# Shaping a minibinder for an XRE-family protein

Our target is a helix-turn-helix XRE-family like protein.

Target sequence: MNRLREFREKAKLTQQELANRAGISRATIIDIENNSKSDIKVSTLIALADALNSDPGTIFFSSKVKHA

Starting binder: MSEEEEALVERIAPVMAREAERKVERHGGSVEMAFRLVAATYLQAVRRGEVSPEEIARRLPPEELERARRALRRRSPSFRREMRRLAREVVRAR

Every structure and effect we discuss comes from a computational model, so treat each as a plausible prediction that no experiment has checked.

## 1. His27Glu + Met33Gln

We begin with the binder's His27, in helix 1, which rests against target Phe61, and Met33, in helix 2, which touches target Ile40 and Leu45.

In the model, this pair appears to boost binding greatly, and it becomes our baseline, the design to beat. Glu27 keeps the Phe61 contact, while Gln33 meets target Asp39 and hydrogen-bonds to the backbone of Ile40. An amide may suit that loop better than methionine does, though we can't divide the credit between the mutations.

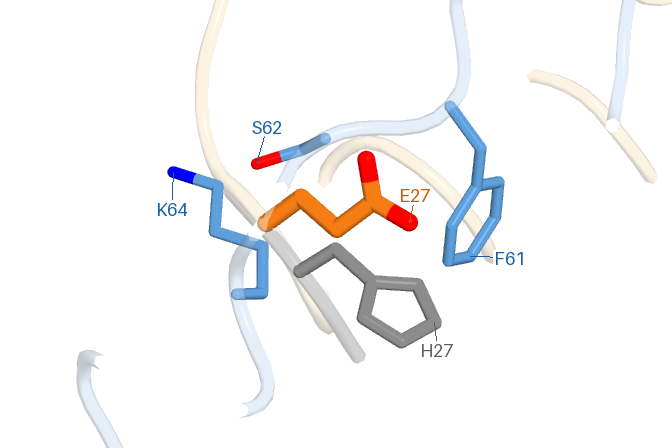
His27Glu near target Phe61, Ser62 and Lys64, with the old side chain in gray, the new one in orange and target residues in blue. The close-ups each come from a single predicted structure, whose polar contacts are dashed; only those that persist from model to model count as bonds in the text.

## 2. Ala40Pro + Leu43Val + Arg48Met

Now look along binder helix 2. Ala40 nestles among target Val42, Leu45, Ile46 and Pro56, and Leu43 touches Ile46. Arg48 forms a salt bridge with target Asp50 and a hydrogen bond to the Ser54 backbone.

Carrying these mutations, the binder is predicted to bind far worse than the baseline. No reliable pose emerges. Proline tends to disrupt helices, valine has less reach, and methionine cannot form a salt bridge, so all three are suspects.

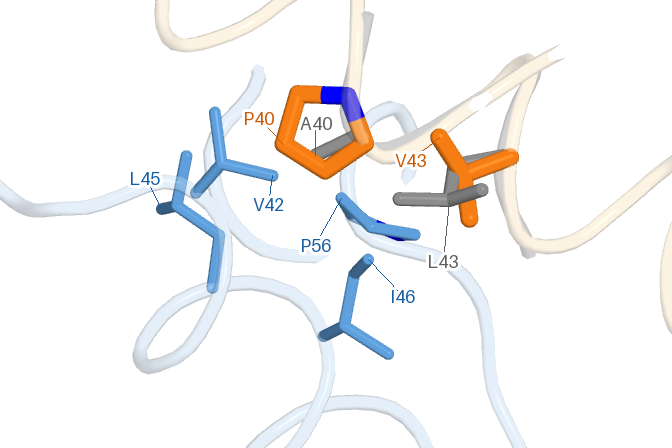
Ala40Pro and Leu43Val, overlaid on the baseline's pose, with target Val42, Leu45, Ile46 and Pro56.

## 3. Gln33Leu + Leu43Tyr

Here we replace Gln33, with its bond to the target's Ile40 backbone, and Leu43, which lies against target Ile46.

Relative to the baseline, the modelled pair seems to strongly disfavor complex formation. The binder's placement becomes uncertain. Leucine's side chain cannot hydrogen-bond, and tyrosine may be too bulky beside Ile46.

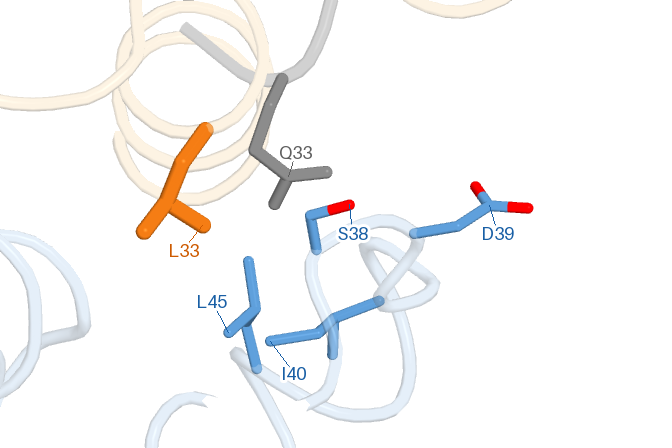
Gln33Leu beside target Ser38, Asp39, Ile40 and Leu45.

## 4. Gln33Ile + Leu43Ala

We stay with the same two positions, facing target Ile40 and Ile46, and try different shapes.

By prediction, these mutations appear to compromise binding severely. Again there is no dependable pose. Isoleucine lacks the amide, and alanine probably leaves Ile46 less well covered.

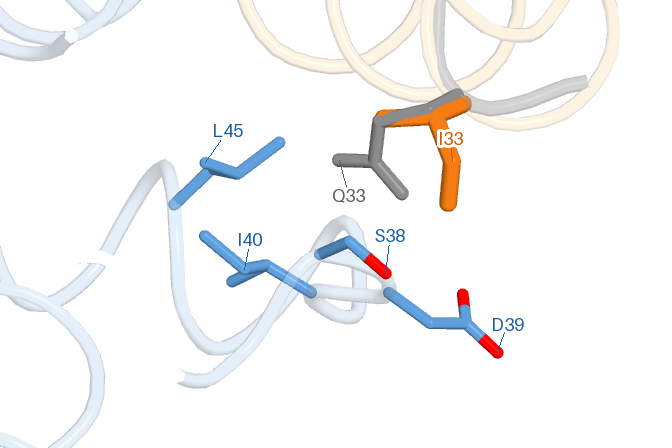
Gln33Ile, superimposed on the baseline's pose, with target Ser38, Asp39, Ile40 and Leu45.

## 5. Lys23Thr + Gln33Leu

This variant changes Lys23, which leans on target Phe61 from helix 1, along with the hydrogen-bonding Gln33.

With both mutations, the binder is expected to bind worse than the baseline. Thr23 still touches Phe61. Leu33 touches Ile40 but gives up the hydrogen bond and the Asp39 contact, a plausible cause. Notice that the drop is milder than in variant 3, which hints that Leu43Tyr did harm of its own there.

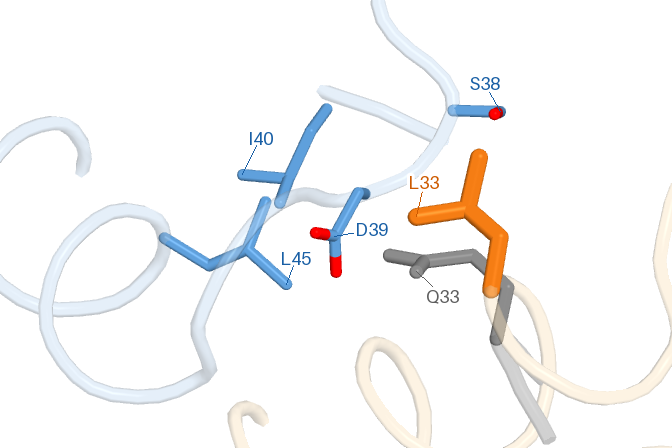
Gln33Leu against the target's Ser38, Asp39, Ile40 and Leu45.

## 6. Lys23Arg + Arg36Leu + Ala40Ser

Lys23 contacts target Phe61, and Ala40 sits in the hydrophobic patch around target Leu45. Between them, Arg36 forms a salt bridge with target Asp39 and lies against Val42.

Compared with the baseline, this trio seems to weigh heavily against the predicted complex. The model finds no convincing arrangement. Losing the salt bridge could be costly, as could putting a hydroxyl among nonpolar side chains.

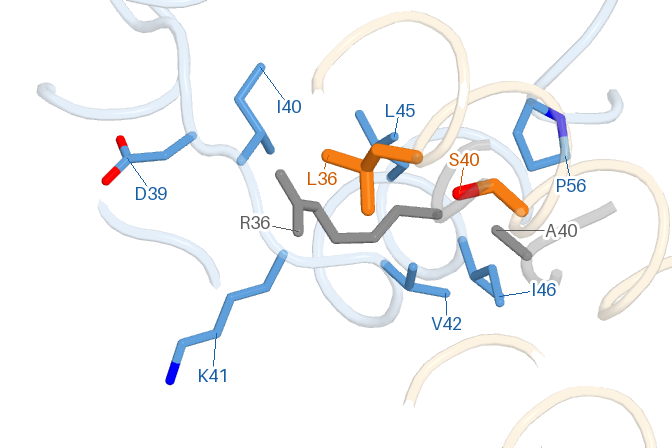
Ala40Ser and Arg36Leu, with target residues including Asp39, Val42, Leu45, Ile46 and Pro56.

## 7. Val90Ile

Next is a single mutation in binder helix 5, where Val90 has no lasting contact with the target.

In the calculation, Val90Ile appears to improve binding, so we carry it into the baseline. Ile90 makes no steady contact either, and the interface offers no explanation. Perhaps the extra carbon helps the binder's own packing.

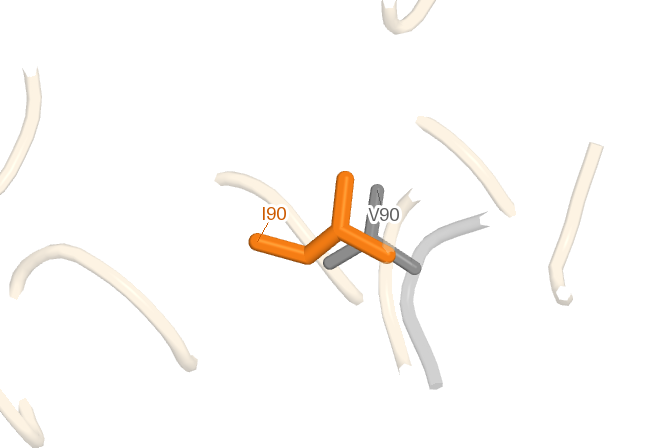
Val90Ile, with no target residue near enough to draw.

## 8. Gln33Met + Ala87Val

Gln33 touches target Asp39 and Ile40 and bonds to the latter's backbone. Ala87, in helix 5, has no regular target partner.

Carrying this pair, the binder has weaker predicted binding than the baseline. Met33 touches Ile40 and Leu45 without the hydrogen bond, Val87 finds no partner, and binder Gln44 loses a contact with target Ile46. This supports a role for the amide at 33, although Val87 may contribute to the drop.

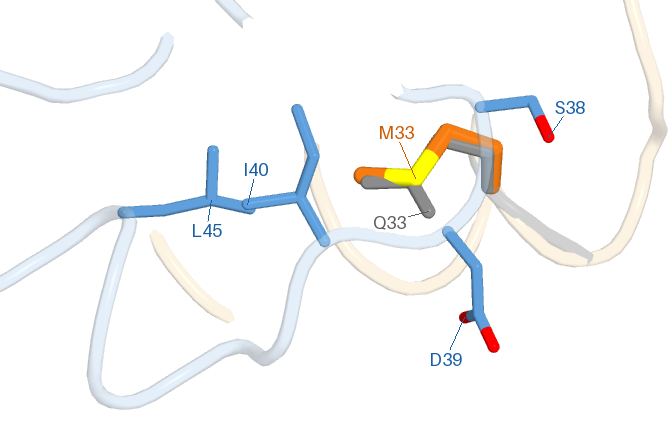
Gln33Met alongside target Ser38, Asp39, Ile40 and Leu45.

## 9. Val51Ile + Pro62Glu

The binder's Val51 lies in a loop and its Pro62 in helix 4. Neither consistently touches the target.

Relative to the baseline, these mutations seem to leave predicted complex formation about the same. Neither new side chain engages the target, which fits that result. We keep the baseline.

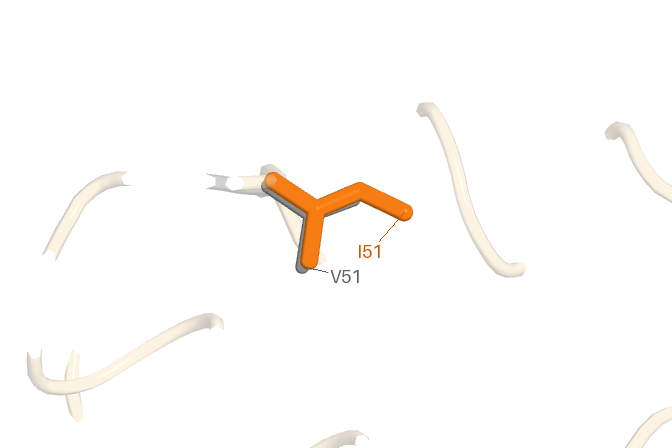
Val51Ile, with no target residue within drawing range.

## 10. Lys23Ser + Glu27Phe

Back in helix 1, Lys23 touches target Phe61, and Glu27 currently hydrogen-bonds to target Ser62.

In the model, the pair appears to be roughly neutral, and we don't adopt it. Ser23 retains the Phe61 contact, Phe27 settles against target Ser63, and binder Val38 now reaches Phe61. The new packing may offset the lost hydrogen bond.

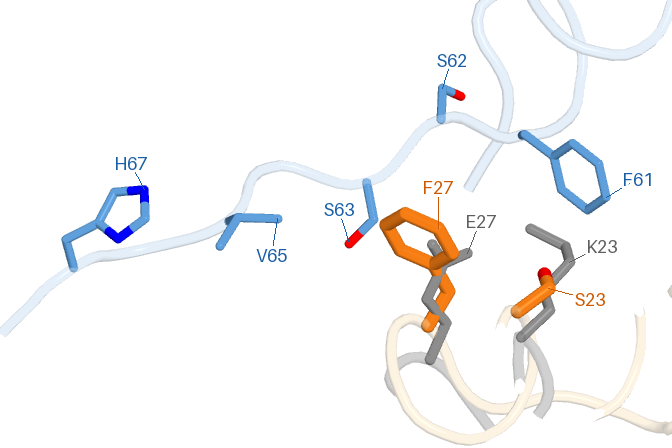
Glu27Phe and Lys23Ser near target Phe61, Ser62, Ser63, Val65 and His67.

## 11. Ala17Leu + Arg26Glu + Ser78Ala

Ala17 and Arg26 are in helix 1, and Ser78 is in helix 5. None holds a steady contact with the target.

With all three mutations, the binder is predicted to bind better, and this is our new baseline. Glu26 only grazes target Ser63, while Leu17 and Ala78 remain without partners. Elsewhere, binder Glu27 gains a bond to the target's Ser62 backbone, and binder Val38 meets Phe61. The benefit may be indirect, and we can't assign it to one mutation.

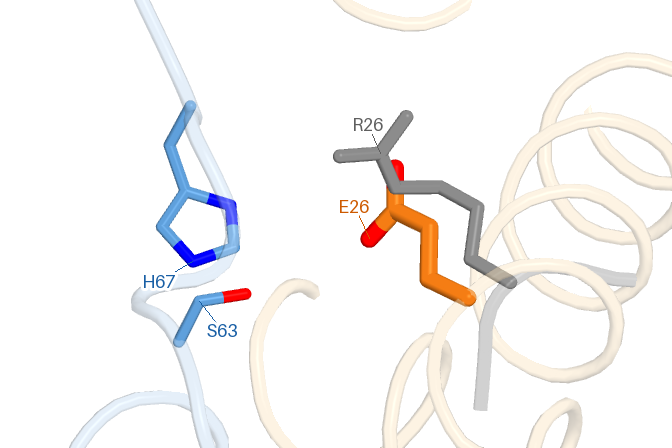
Arg26Glu near target Ser63 and His67.

## 12. Gln33Glu + Leu37Ala

Gln33 now lies along target Ser38, Asp39 and Ile40, keeping its backbone bond. One helical turn on, Leu37 contacts target Leu45, Pro56, Phe60 and Phe61.

Against the baseline, this pair seems to strongly disfavor the modelled complex. Both new residues merely brush the target. Binder Ala34 picks up Phe61, but the Arg36 salt bridge, the Glu27 bond to Ser62 and the Val38 contact disappear. Glutamate may be repelled by Asp39 and cannot donate the amide's hydrogen bond, while alanine probably underfills the hydrophobic patch.

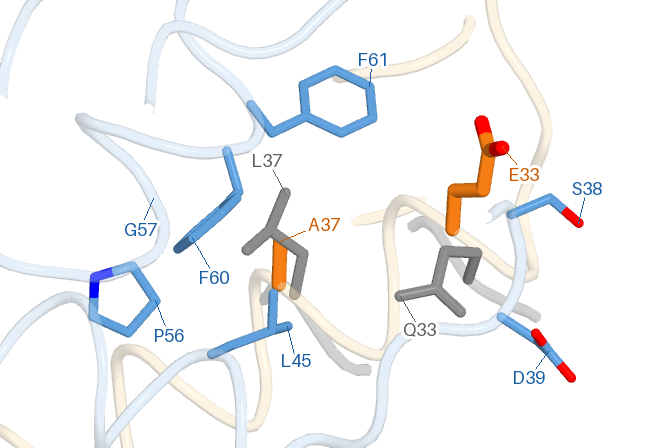
Leu37Ala and Gln33Glu, with target residues including Ser38, Asp39, Leu45, Pro56, Phe60 and Phe61.

## 13. Thr41Gln

Thr41, in helix 2, sits against target Gly57 and hydrogen-bonds to its backbone.

By prediction, Thr41Gln appears to weaken binding, and this time we know which mutation is responsible. Gln41 touches Pro56 and Gly57 but makes no hydrogen bond. Binder Glu27, Val38 and Ala40 each lose an interaction too. Threonine's short reach probably places its hydroxyl where the longer amide cannot bond.

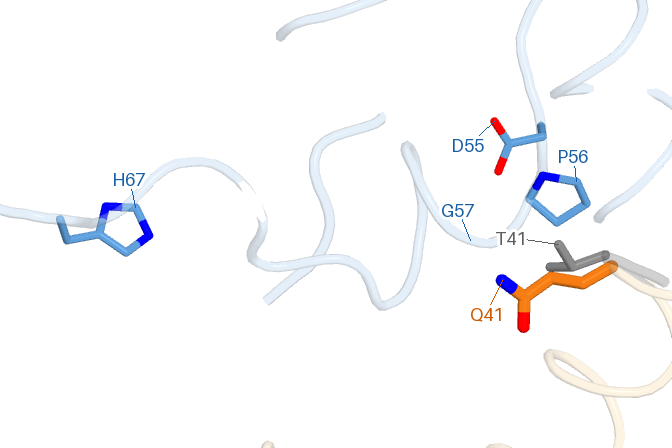
Thr41Gln beside target Asp55, Pro56, Gly57 and His67.

## 14. Glu27Asp + Leu37Asp

Glu27 touches target Phe61 and hydrogen-bonds with Ser62 and Ser63. Leu37 occupies the patch formed by target Leu45, Pro56, Phe60 and Phe61.

Carrying two aspartates here, the binder is expected to bind much worse than the baseline. It has no trustworthy pose. Burying a charge at 37 is the likelier problem, though the shorter Asp27 may also fall short of the serines.

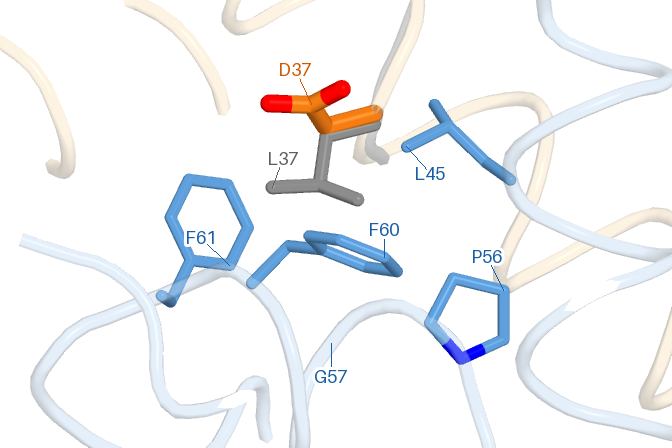
Leu37Asp, placed on the baseline's pose, with target Leu45, Pro56, Gly57, Phe60 and Phe61.

## 15. Glu26Tyr + Leu37Val

Glu26 makes only a glancing contact with target Ser63, while Leu37 touches its four nonpolar partners, target Leu45, Pro56, Phe60 and Phe61.

Relative to the baseline, this pair seems to favor complex formation in the model, and we carry both forward. Tyr26 rests against target His67, Val37 keeps all four partners, and binder Ala34 gains Phe61. The ring may add useful surface, and the smaller valine may let the helix sit closer. Either could supply the gain.

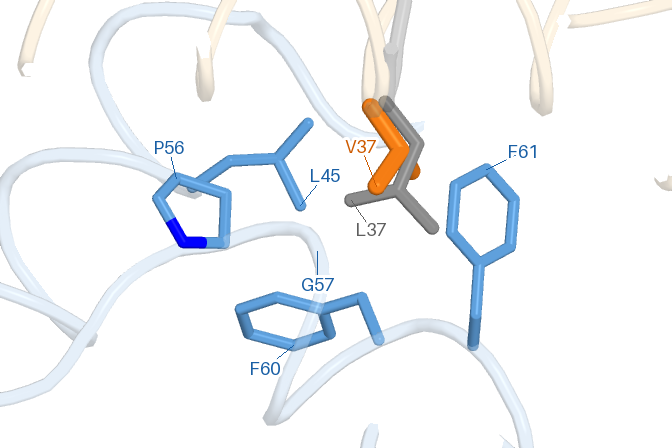
Leu37Val among target Leu45, Pro56, Gly57, Phe60 and Phe61.

## 16. Val37Ala + Leu43Met

We now change Val37, in that same patch, together with Leu43, the neighbor of target Ile46.

In the calculation, these mutations appear to compromise binding badly. The model cannot settle on a pose. As in variant 12, alanine may simply be too small at 37, and flexible methionine may cover Ile46 less well than leucine.

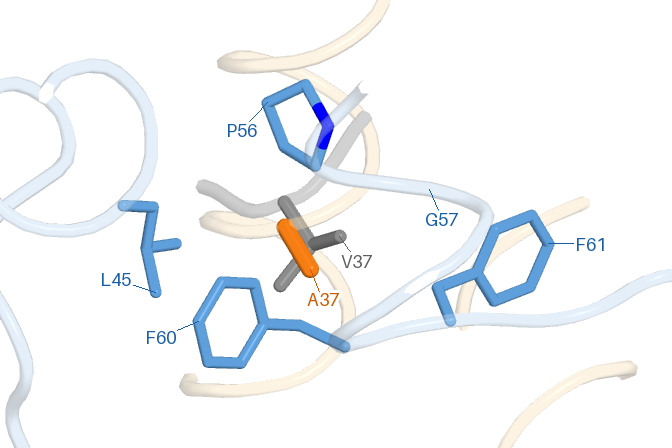
Val37Ala with target Leu45, Pro56, Gly57, Phe60 and Phe61.

## 17. Tyr26Phe + Leu86Phe

Tyr26 touches target His67, and Leu86 reaches from helix 5 to target Val42.

With phenylalanine at both positions, the binder is predicted to bind much like the baseline, which stays in place. Phe86 keeps the Val42 contact, but Phe26 has no steady partner. So the His67 contact may be worth little, unless Phe86 compensates for its loss.

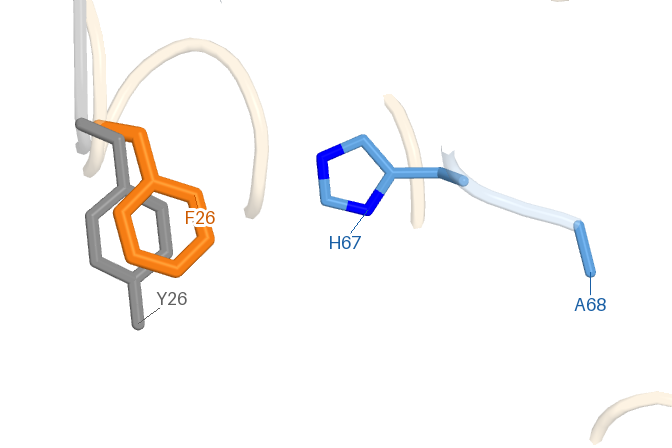
Tyr26Phe near target His67 and Ala68.

## 18. Glu27Ile + Arg36Gln + Leu86Met

Glu27 touches target Phe61 and Ser62 and bonds to the Ser62 backbone. Arg36 pairs with target Asp39, and both it and Leu86 touch Val42.

Compared with the baseline, the trio seems to make the predicted complex far less favorable. All three keep their packing partners, but the hydrogen bond and salt bridge go, and binder Gln33 loses target Ser38 and Asp39. A new backbone bond from binder Tyr26 to target Lys66 and a contact from Gln44 to Ile46 don't make up for it. Since variant 10 tolerated a nonpolar residue at 27, I suspect the lost salt bridge most.

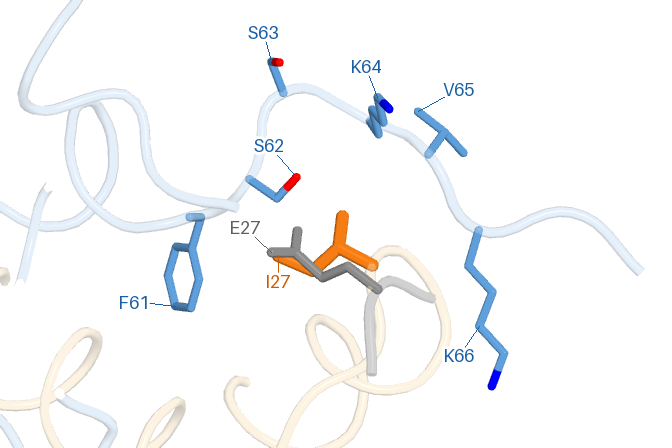
Glu27Ile beside target residues Phe61 through Lys66.

## 19. Arg36Tyr + Ala40Arg

Arg36 holds the salt bridge to target Asp39, and Ala40 fits among target Val42, Leu45, Ile46 and Pro56.

In the model, this pair appears to undermine binding severely. No credible pose remains. Tyrosine cannot replace the positive charge, and arginine at 40 probably crowds a tight, nonpolar space.

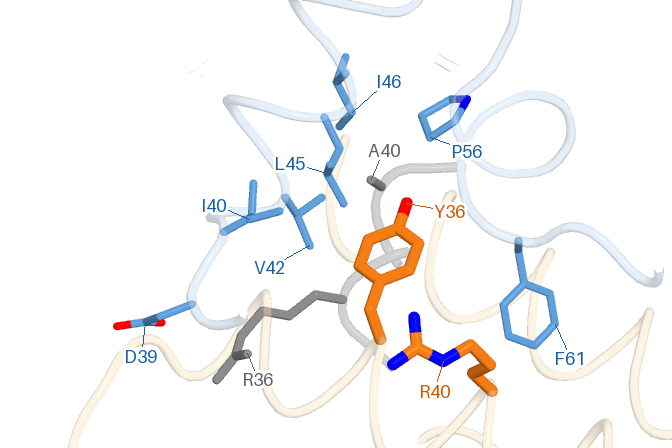
Arg36Tyr and Ala40Arg, with target residues including Asp39, Val42, Leu45, Ile46 and Pro56.

## What this target wants

Our best design is variant 15, with a confidently modelled interface and far better predicted binding than the start. Overall, it carries Ala17Leu + Arg26Tyr + His27Glu + Met33Gln + Leu37Val + Ser78Ala + Val90Ile.

Final binder: MSEEEEALVERIAPVMLREAERKVEYEGGSVEQAFRVVAATYLQAVRRGEVSPEEIARRLPPEELERARRALRRRSPAFRREMRRLAREIVRAR

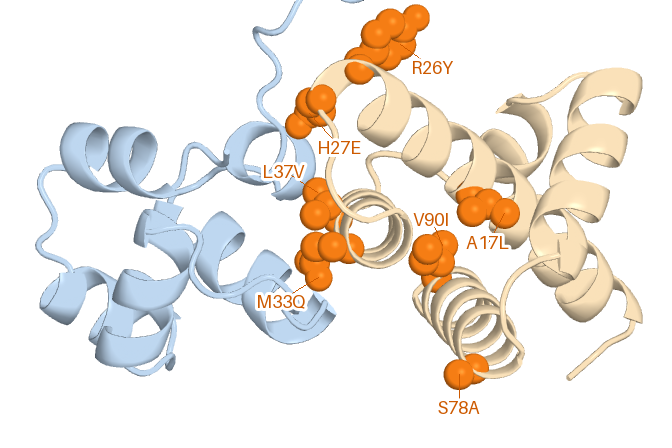
The whole final complex, with the target in pale blue, the binder in pale orange and side chains that differ from the start as orange spheres.

The predictions favor a binder whose helix 2 lays closely fitted nonpolar side chains on the target. That means valine or leucine at 37 against target Leu45, Pro56, Phe60 and Phe61, a small alanine at 40, and leucine at 43 over target Ile46. Binder Ala34 and Val38 add contacts with Phe61.

Around that core, they favor polar groups of the right reach and charge. Binder Gln33 and Thr41 bond to the target backbone at Ile40 and Gly57. Arg36 pairs with target Asp39, while Gln44 and Arg48 engage target Asp50 and the Ser54 backbone. Only Thr41 among these was changed alone, and Gln44 was never varied.

The edges look more forgiving, with alternatives tolerated in pairs at binder positions 23, 26, 27 and 86. Residues away from the interface can help too, as Ile90 suggests.

Remembering that most mutations came in groups, the predictions argue against alanine or a charge at 37, proline or polar side chains at 40, and replacing Leu43. They also argue against giving up the amide at 33, the positive charge at 36 or the short, hydrogen-bonding threonine at 41.